# Shaping an antibody against Cx9C motif-containing protein 4

A glutamine projected from a helix of the target, within hydrogen-bonding reach of both chains of the starting antibody Fv. That target was mitochondrial Cx9C motif-containing protein 4 from Torulaspora, or possibly one domain of it.

Target sequence: MSDPCKPEACAIQNCLISSDYKESKCQDLVDQLYRCCDKFYKEDGKENKSPCCPKPDLLALKMKQRGL

Starting antibody: VH: EVKLVESEGGLVQPGSSMKFSCTASGFEISNRRTAWVRQVPGKGLEWVANINKKGKNKDYLDSLKSRFIISRDNAKNILYLQMSSLKSEDTATYYCARVWILEEDDYWGQGTTLTVSS VL: DIVMTQSQKFMSTSVGDRVSVTCKASQNILIMVAWYQQKPGQSPKALIYSAIYKVSGVPDRFTGSGSGTDFTLTINNVQSEDLAYFCQQAFRSAPTFGGGTKLEIK

This is the structural model for those sequences.
């Protein structure tokens, strides 16, 4: 099954559960998901979709807000 | 084999208190998040309370947190729900659950019914 | 608190149909949604986790989709039973459920 960025999305969920929902401990993983999604859109085109990724415009906004 | 078994329910009057227990086997309750979830007949599921793996963090449905207390006994492997000042709207089937949202199956007890009526 | 809204309380359908059950979160929860099935007289059972991944043993006719705030459980080839479906967020430590959607099979 080819789901772009599934490992990165799962890592965030695992981090939340294992840290007892201390979200500050999981922010680097959120950044990693956004970087994965950005690479996915650049390589496969913005018309492609992944259920693990925000749409391209929202992704760009979130990455800008986080200084990525 | 993972199993969760709720204590027997009952019929109580408004204003009463009651305590449910849930005996866990096949896993250690101190290693997992566990919860009480209730369901009014013909209605949806309502999360009541949960307790984290370490037992320090407890979350409650806002409307219930003044009257309901989740707790556990790690040595006996039992989860509890203490309910006070019971009202007719607390009438429901209560499930003890090991809430797990990753690849493994979740586990639920068979449910125990509380009826609060004059 | 994160509110999970299932606007379709009841859906009439027929055996063999394809139906979509929707769930909306009150805030962005990434993919942190689970879907549950409940048969009459039984405890709930998980079908989908992380929005799109099937729990082991769940038939292929169940498919999850969505991210952010809008999530869908698609049921292909609906079977002849009254069944209820619930979404649940796992983004916060207090896991909340949608109100449920009941299929009524003609």
């Amino acid at each position: 099954m080819s789901d772009p960025c599934k490992p990165e999305a799962c890592a965030i969920q695992n981090c939340l559960i294992s840290s007892d929902y201390k979200e500050s401990k999981c922010q680097d993983l959120v950044d990693q998901l956004y970087r994965c999604c950005d690479k996915f859109y650049k390589e496969d085109g913005k018309e492609n979709k992944s259920p693990c990724c925000p749409k391209p415009d929202l992704l760009a906004l979130k990455m800008k807000q986080r200084g990525l | 084999e993972v199993k969760l078994v709720e204590s027997e329910g009952g019929l109580v009057q408004p204003g009463s208190s009651m305590k449910f227990s849930c005996t866990a086997s096949g896993f250690e309750i101190s290693n997992r998040r566990t919860a009480w979830v209730r369901q009014v007949p013909g209605k949806g599921l309502e999360w009541v309370a949960n307790i984290n793996k370490k037992g320090k963090n407890k979350d409650y449905l806002d409307s219930l947190k003044s009257r309901f207390i989740i707790s556990r006994d790690n040595a006996k492997n039992i989860l509890y729900l203490q309910m006070s000042s019971l009202k007719s709207e607390d009438t429901a089937t209560y499930y003890c659950a090991r809430v797990w949202i990753l690849e493994e199956d979740d586990y639920w007890g068979q449910g125990t019914t509380l009826t609060v009526s004059s | 608190d994160i509110v999970m809204t299932q606007s379709q309380k009841f859906m009439s359908t027929s055996v063999g149909d394809r139906v979509s059950v929707t769930c909306k979160a009150s805030q962005n929860i990434l993919i942190m949604v689970a879907w549950y099935q409940q048969k009459p007289g039984q405890s709930p059972k998980a079908l989908i986790y992380s929005a799109i991944y099937k729990v082991s043993g769940v038939p292929d006719r169940f498919t999850g989709s969505g991210s952010g705030t809008d999530f869908t459980l698609t049921i292909n080839n609906v079977q002849s039973e009254d069944l209820a479906y619930f979404c649940q967020q796992a983004f916060r430590s207090a896991p909340t459920f949608g109100g449920g959607t009941k299929l009524e099979i003609k």

Every structure and effect described here was computed, and none was measured. H: and L: mark the antibody's heavy and light chains, numbered sequentially along each, while target residues carry no prefix. Each mutant was compared with the parent sequence, meaning the best design up to that point.

## The light chain and the helix around Q13

Mutant 1 combined L:L30I, L:S50V and L:Y53F, and was predicted to bind more tightly, becoming the parent sequence. L:V50 gave up serine's hydrogen bond to Q13 and rested against A9 and Q13, while the backbone of L:A90 switched its hydrogen bond from Y21 to Q13. L:F53 kept K6 and added D3 and C10, and L:I30 met V30 instead of I12. Broader nonpolar contact plausibly helped, although no single substitution could be credited.

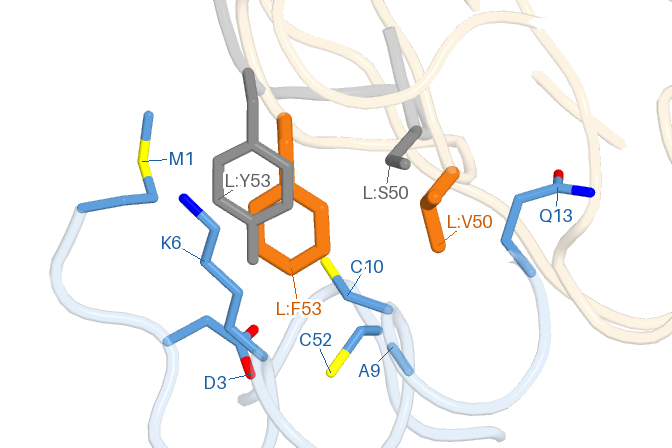
L:Y53F and L:S50V near K6, A9, C10 and Q13, with old side chains in gray, new ones in orange and target residues in blue. These views use one predicted model apiece and draw its polar contacts as dashes; some don't hold up in repeat predictions, and the text doesn't count them.

Mutant 2, H:L102D with L:F91T, came out behind in the prediction. H:L102 had lain against C10, Q13 and N14, and L:F91 against L16 and E23. Neither replacement could be placed reliably, so the loss of hydrophobic cover was only a possible cause.

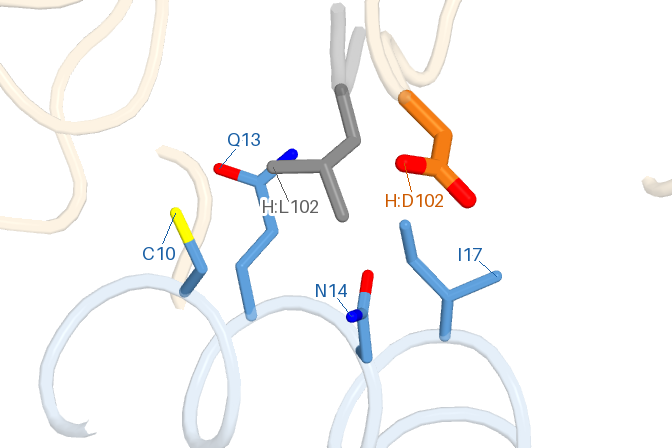
H:L102D beside C10, Q13, N14 and I17.

In mutant 3, L:I30Y and L:S93D were predicted to impair binding. The old residues had touched V30 and Y21 respectively, but the positions of the new ones were uncertain. A bulky ring may have fitted poorly, or aspartate may have been unwelcome near the acidic D20 and E23.

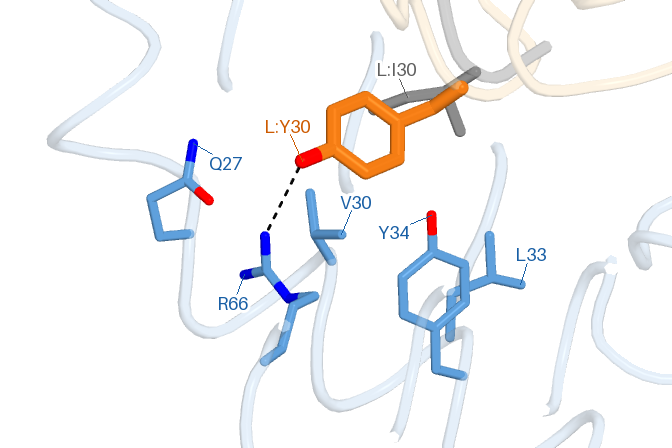
L:I30Y among Q27, V30, L33 and Y34.

## CDR-L3 and the stretch from L16 to E23

Mutant 4 carried L:F91Y and L:S93R, and came out ahead in the prediction, so both were kept. L:Y91 met L16 and E23 just as phenylalanine had, and L:R93 took over serine's contact with Y21. These unchanged partners did not explain the gain, though a positive charge may have suited the acidic neighbourhood.

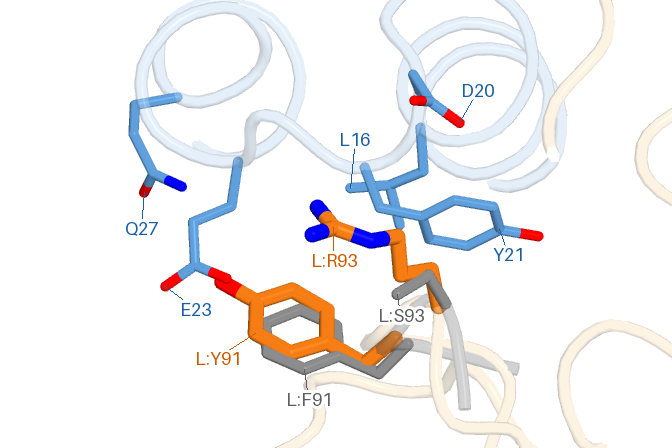
L:F91Y and L:S93R with L16, D20, Y21, E23 and Q27.

With L:F53Y, L:Y91L and L:R92L, mutant 5 was predicted to bind more weakly. L:L92 still touched E23 but could not form arginine's salt bridge, and L:L91 retained L16 while losing E23. L:Y53 exchanged C52 for D3, and the L:A90 hydrogen bond to Q13 disappeared. A looser hold on E23 probably contributed.

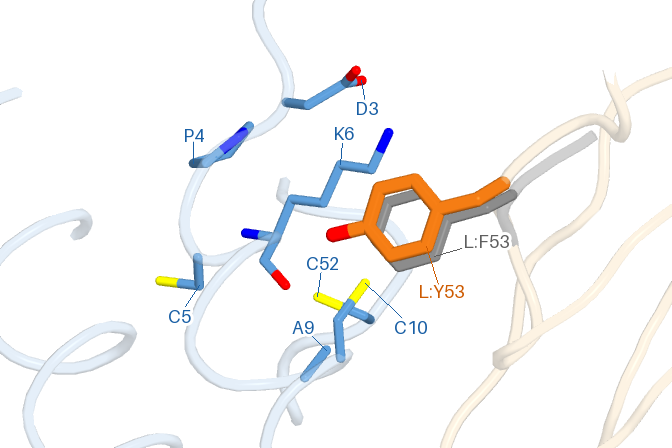
L:F53Y near D3, K6, C10 and C52.

## Around I12, Q13 and K6

Mutant 6 paired L:N28Y with L:M32N and fell behind in the prediction. L:Y28 drew closer to K62 and hydrogen-bonded to Y34. L:N32 also made a hydrogen bond, to Q13, but surrendered methionine's packing across I12, Q13 and L16. Polar groups must shed water to pair up, so the new bonds may not have repaid that loss.

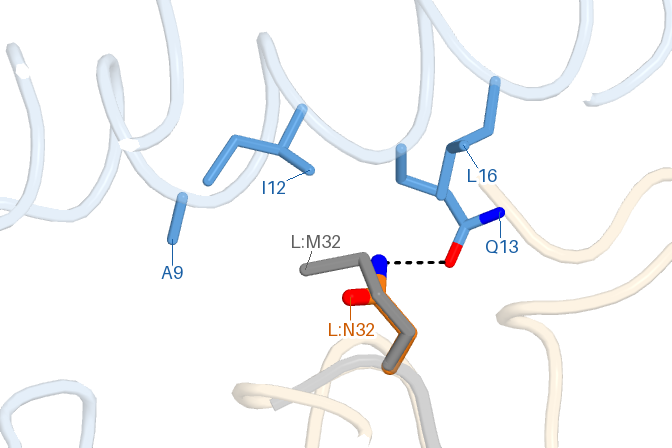
L:M32N facing A9, I12, Q13 and L16.

Together, H:W100F, L:Y49K and L:F53Y in mutant 7 were predicted to impair binding. H:F100 settled against Q13, whereas tryptophan had only grazed I17, and L:K49 lost tyrosine's faint contact with K6. L:Y53 kept K6 but let go of C10 and C52. As in mutant 5, the restored hydroxyl may have suited the cysteine surface poorly, though neither mutant isolated it.

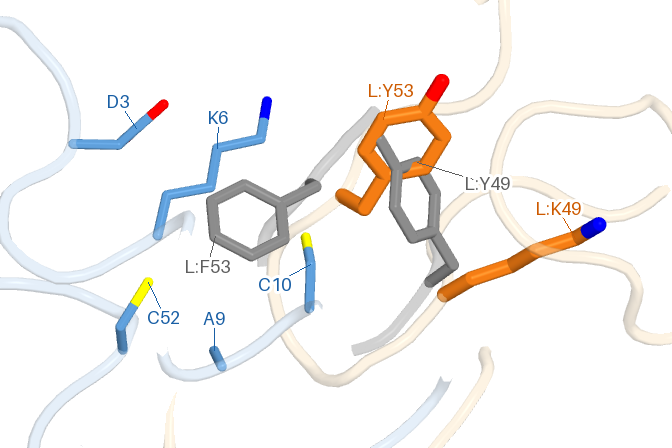
L:F53Y and L:Y49K alongside D3, K6, C10 and C52.

Mutant 8, H:L102T plus L:M32I, left predicted binding about the same and was not adopted. L:I32 preserved methionine's contacts with I12, Q13 and L16, suggesting that another hydrophobic residue could serve there. The shorter H:T102 lost C10 and only brushed Q13, N14 and I17. Meanwhile, Q13 changed its backbone hydrogen-bond partner from L:A90 to H:I101.

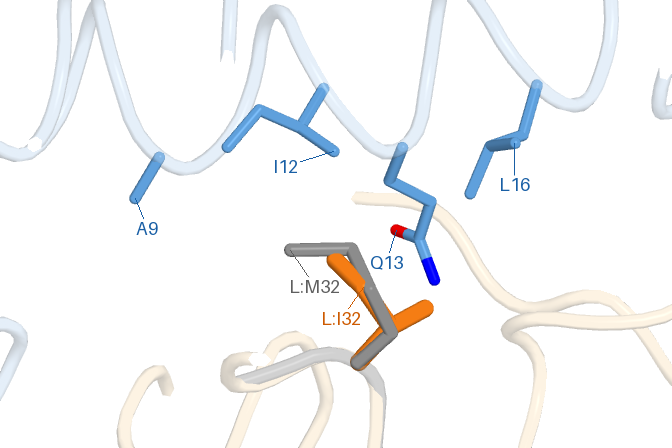
L:M32I next to I12, Q13 and L16.

## The D20–Y21 loop and its surroundings

Mutant 9 introduced H:R33M and L:Y91N, and was predicted to bind more weakly. H:M33 leaned on Y21 in place of the salt bridge to D20, while L:N91 hydrogen-bonded to E23 but no longer covered L16. L:R93 formed its own salt bridge with D20, which apparently did not make up for these losses.

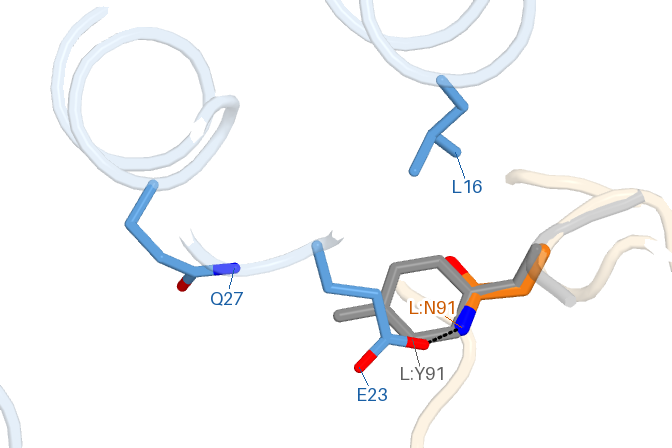
L:Y91N with L16, E23 and Q27.

L:I31P and L:R93W put mutant 10 behind in the prediction. L:P31 touched L33 instead of A9 and C52. L:W93 stayed against Y21 and added a hydrogen bond between their backbones. Proline's constraint on the loop, the lost isoleucine contacts or the missing positive charge could each have been responsible.

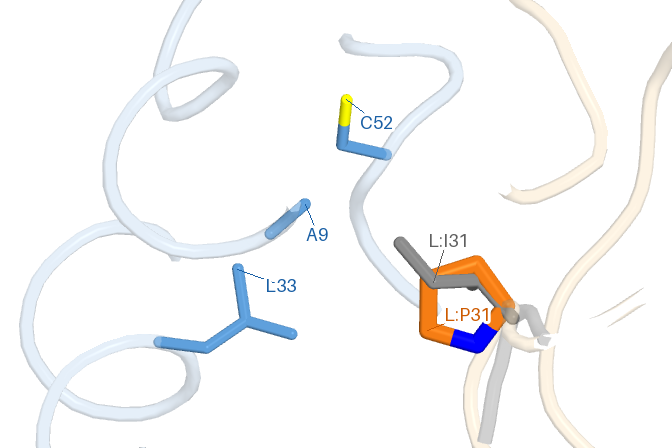
L:I31P near A9, L33 and C52.

For mutant 11, with H:N57K, H:L102K and L:R92K, predicted binding was essentially unchanged, and the parent sequence stood. H:N57 had skimmed D20, whereas H:K57 sat near the like-charged K22. H:K102 kept only N14 of leucine's partners, and L:K92 preserved the salt bridge to E23. The heavy-chain changes either cost little or were offset by L:R92K.

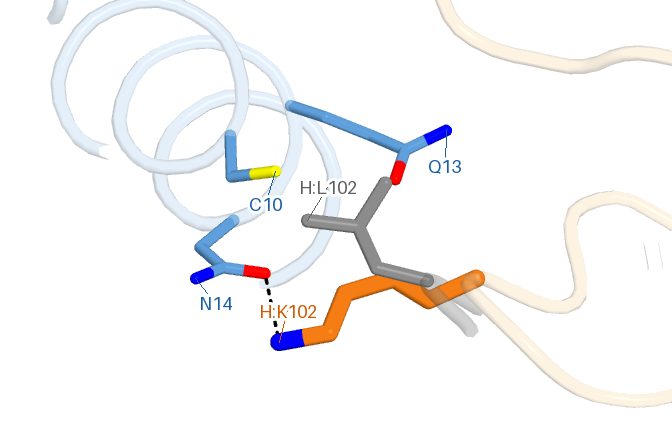
H:L102K beside C10, Q13 and N14.

## CDR-L2 and the surface around C52

Mutant 12 joined L:I52S to L:R92K, a pair predicted to improve binding, and became the parent sequence. L:S52 kept P51 but released D3 and C52, while L:I31 gained L33. L:K92 held E23 as arginine had. The smaller serine may have let neighbouring loops settle, but its effect could not be separated from the lysine's.

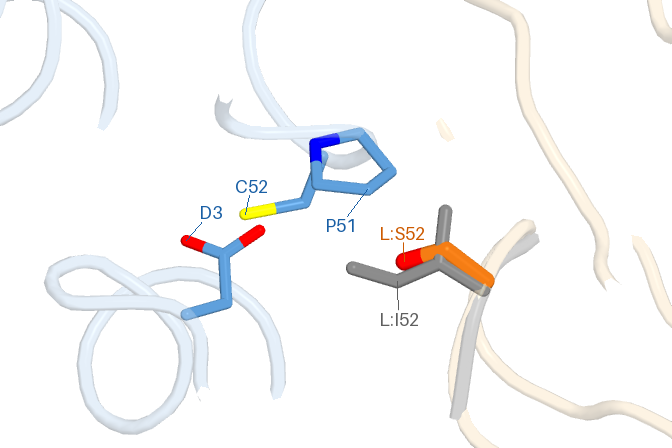
L:I52S with D3, P51 and C52.

Mutant 13, H:L102K with L:F53D, was predicted to bind far more weakly. L:D53 formed a salt bridge with K6 but abandoned A9, C10 and C52. H:K102 again kept only N14, and L:Y91 lost both L16 and a hydrogen bond to Q27. Because H:L102K had been tolerated in mutant 11, replacing the aromatic ring with a charge was the likelier cause.

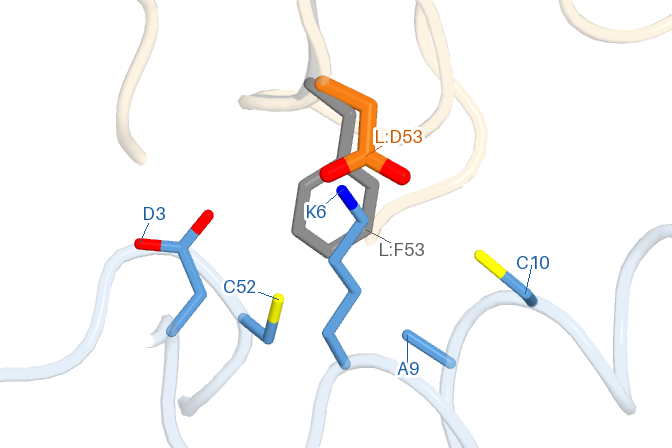
L:F53D among K6, A9, C10 and C52.

## CDR-L1 and the helix around V30

In mutant 14, H:N57K, H:L102K and L:I30F were predicted to impair binding. H:K57 lost asparagine's hydrogen bond to D20, and H:K102 scarcely reached N14, leaving C10 and Q13. L:F30 touched V30 as isoleucine had, so the contacts pointed toward the heavy chain without clearing the larger ring.

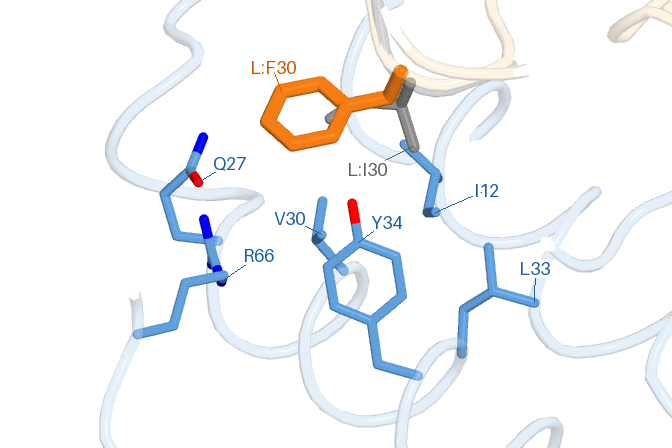
L:I30F near I12, V30, L33 and Y34.

Mutant 15 combined L:I30F with L:P95H and came out far behind in the prediction. L:F30 reached Y34 as well as V30, and L:H95 met Y21, where proline had made no stable contact. However, L:I31 lost C52 and L:K92 lost its packing against E23. Removing proline may have unsettled CDR-L3, although L:I30F could have shared the blame.

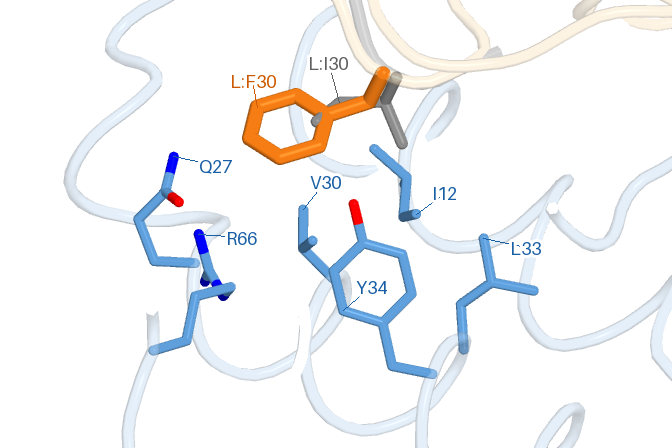
L:I30F alongside Q27, V30, L33 and Y34.

## The interface as a whole

Mutant 12 was the best design, carrying L:L30I, L:S50V, L:I52S, L:Y53F, L:F91Y, L:R92K and L:S93R. It came out far ahead of the starting antibody in the prediction, with moderate confidence in the modelled interface.

Final antibody: VH: EVKLVESEGGLVQPGSSMKFSCTASGFEISNRRTAWVRQVPGKGLEWVANINKKGKNKDYLDSLKSRFIISRDNAKNILYLQMSSLKSEDTATYYCARVWILEEDDYWGQGTTLTVSS VL: DIVMTQSQKFMSTSVGDRVSVTCKASQNIIIMVAWYQQKPGQSPKALIYVASFKVSGVPDRFTGSGSGTDFTLTINNVQSEDLAYFCQQAYKRAPTFGGGTKLEIK

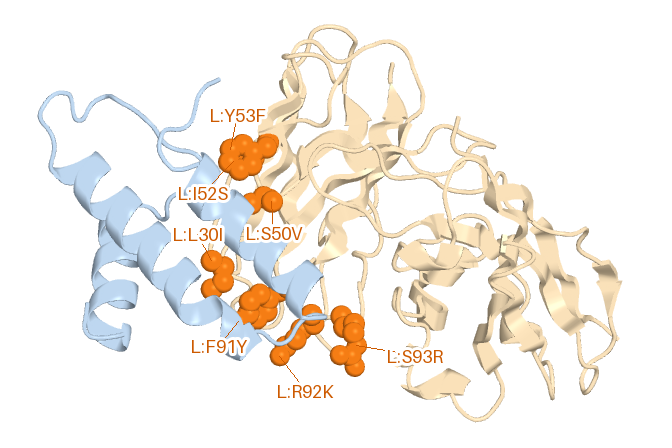
The whole final complex, with the target in pale blue, the antibody in pale orange and side chains that differ from the start as orange spheres.

The predictions favored a largely hydrophobic light-chain surface: L:F53 over K6, A9, C10 and C52, L:V50 and L:I31 by A9, L:I30 at V30, and methionine or isoleucine at L:32 across I12, Q13 and L16. A small serine sufficed beside P51, and aromatic L:Y91 covered L16 while hydrogen-bonding to Q27.

Around that surface, they favored positive residues near the acids, with H:R33 at D20, lysine or arginine at L:92 facing E23, and L:R93 against Y21. H:N52 and H:N57 supplied hydrogen bonds to D20, while H:L102 appeared partly replaceable.

The changes to avoid, each seen only alongside other substitutions, were polar replacements at L:32 or L:53, large rings at L:30, and loss of the ring at L:91, the salt bridges or L:P95. In these predictions, a new hydrogen bond or salt bridge seldom made up for lost hydrophobic packing.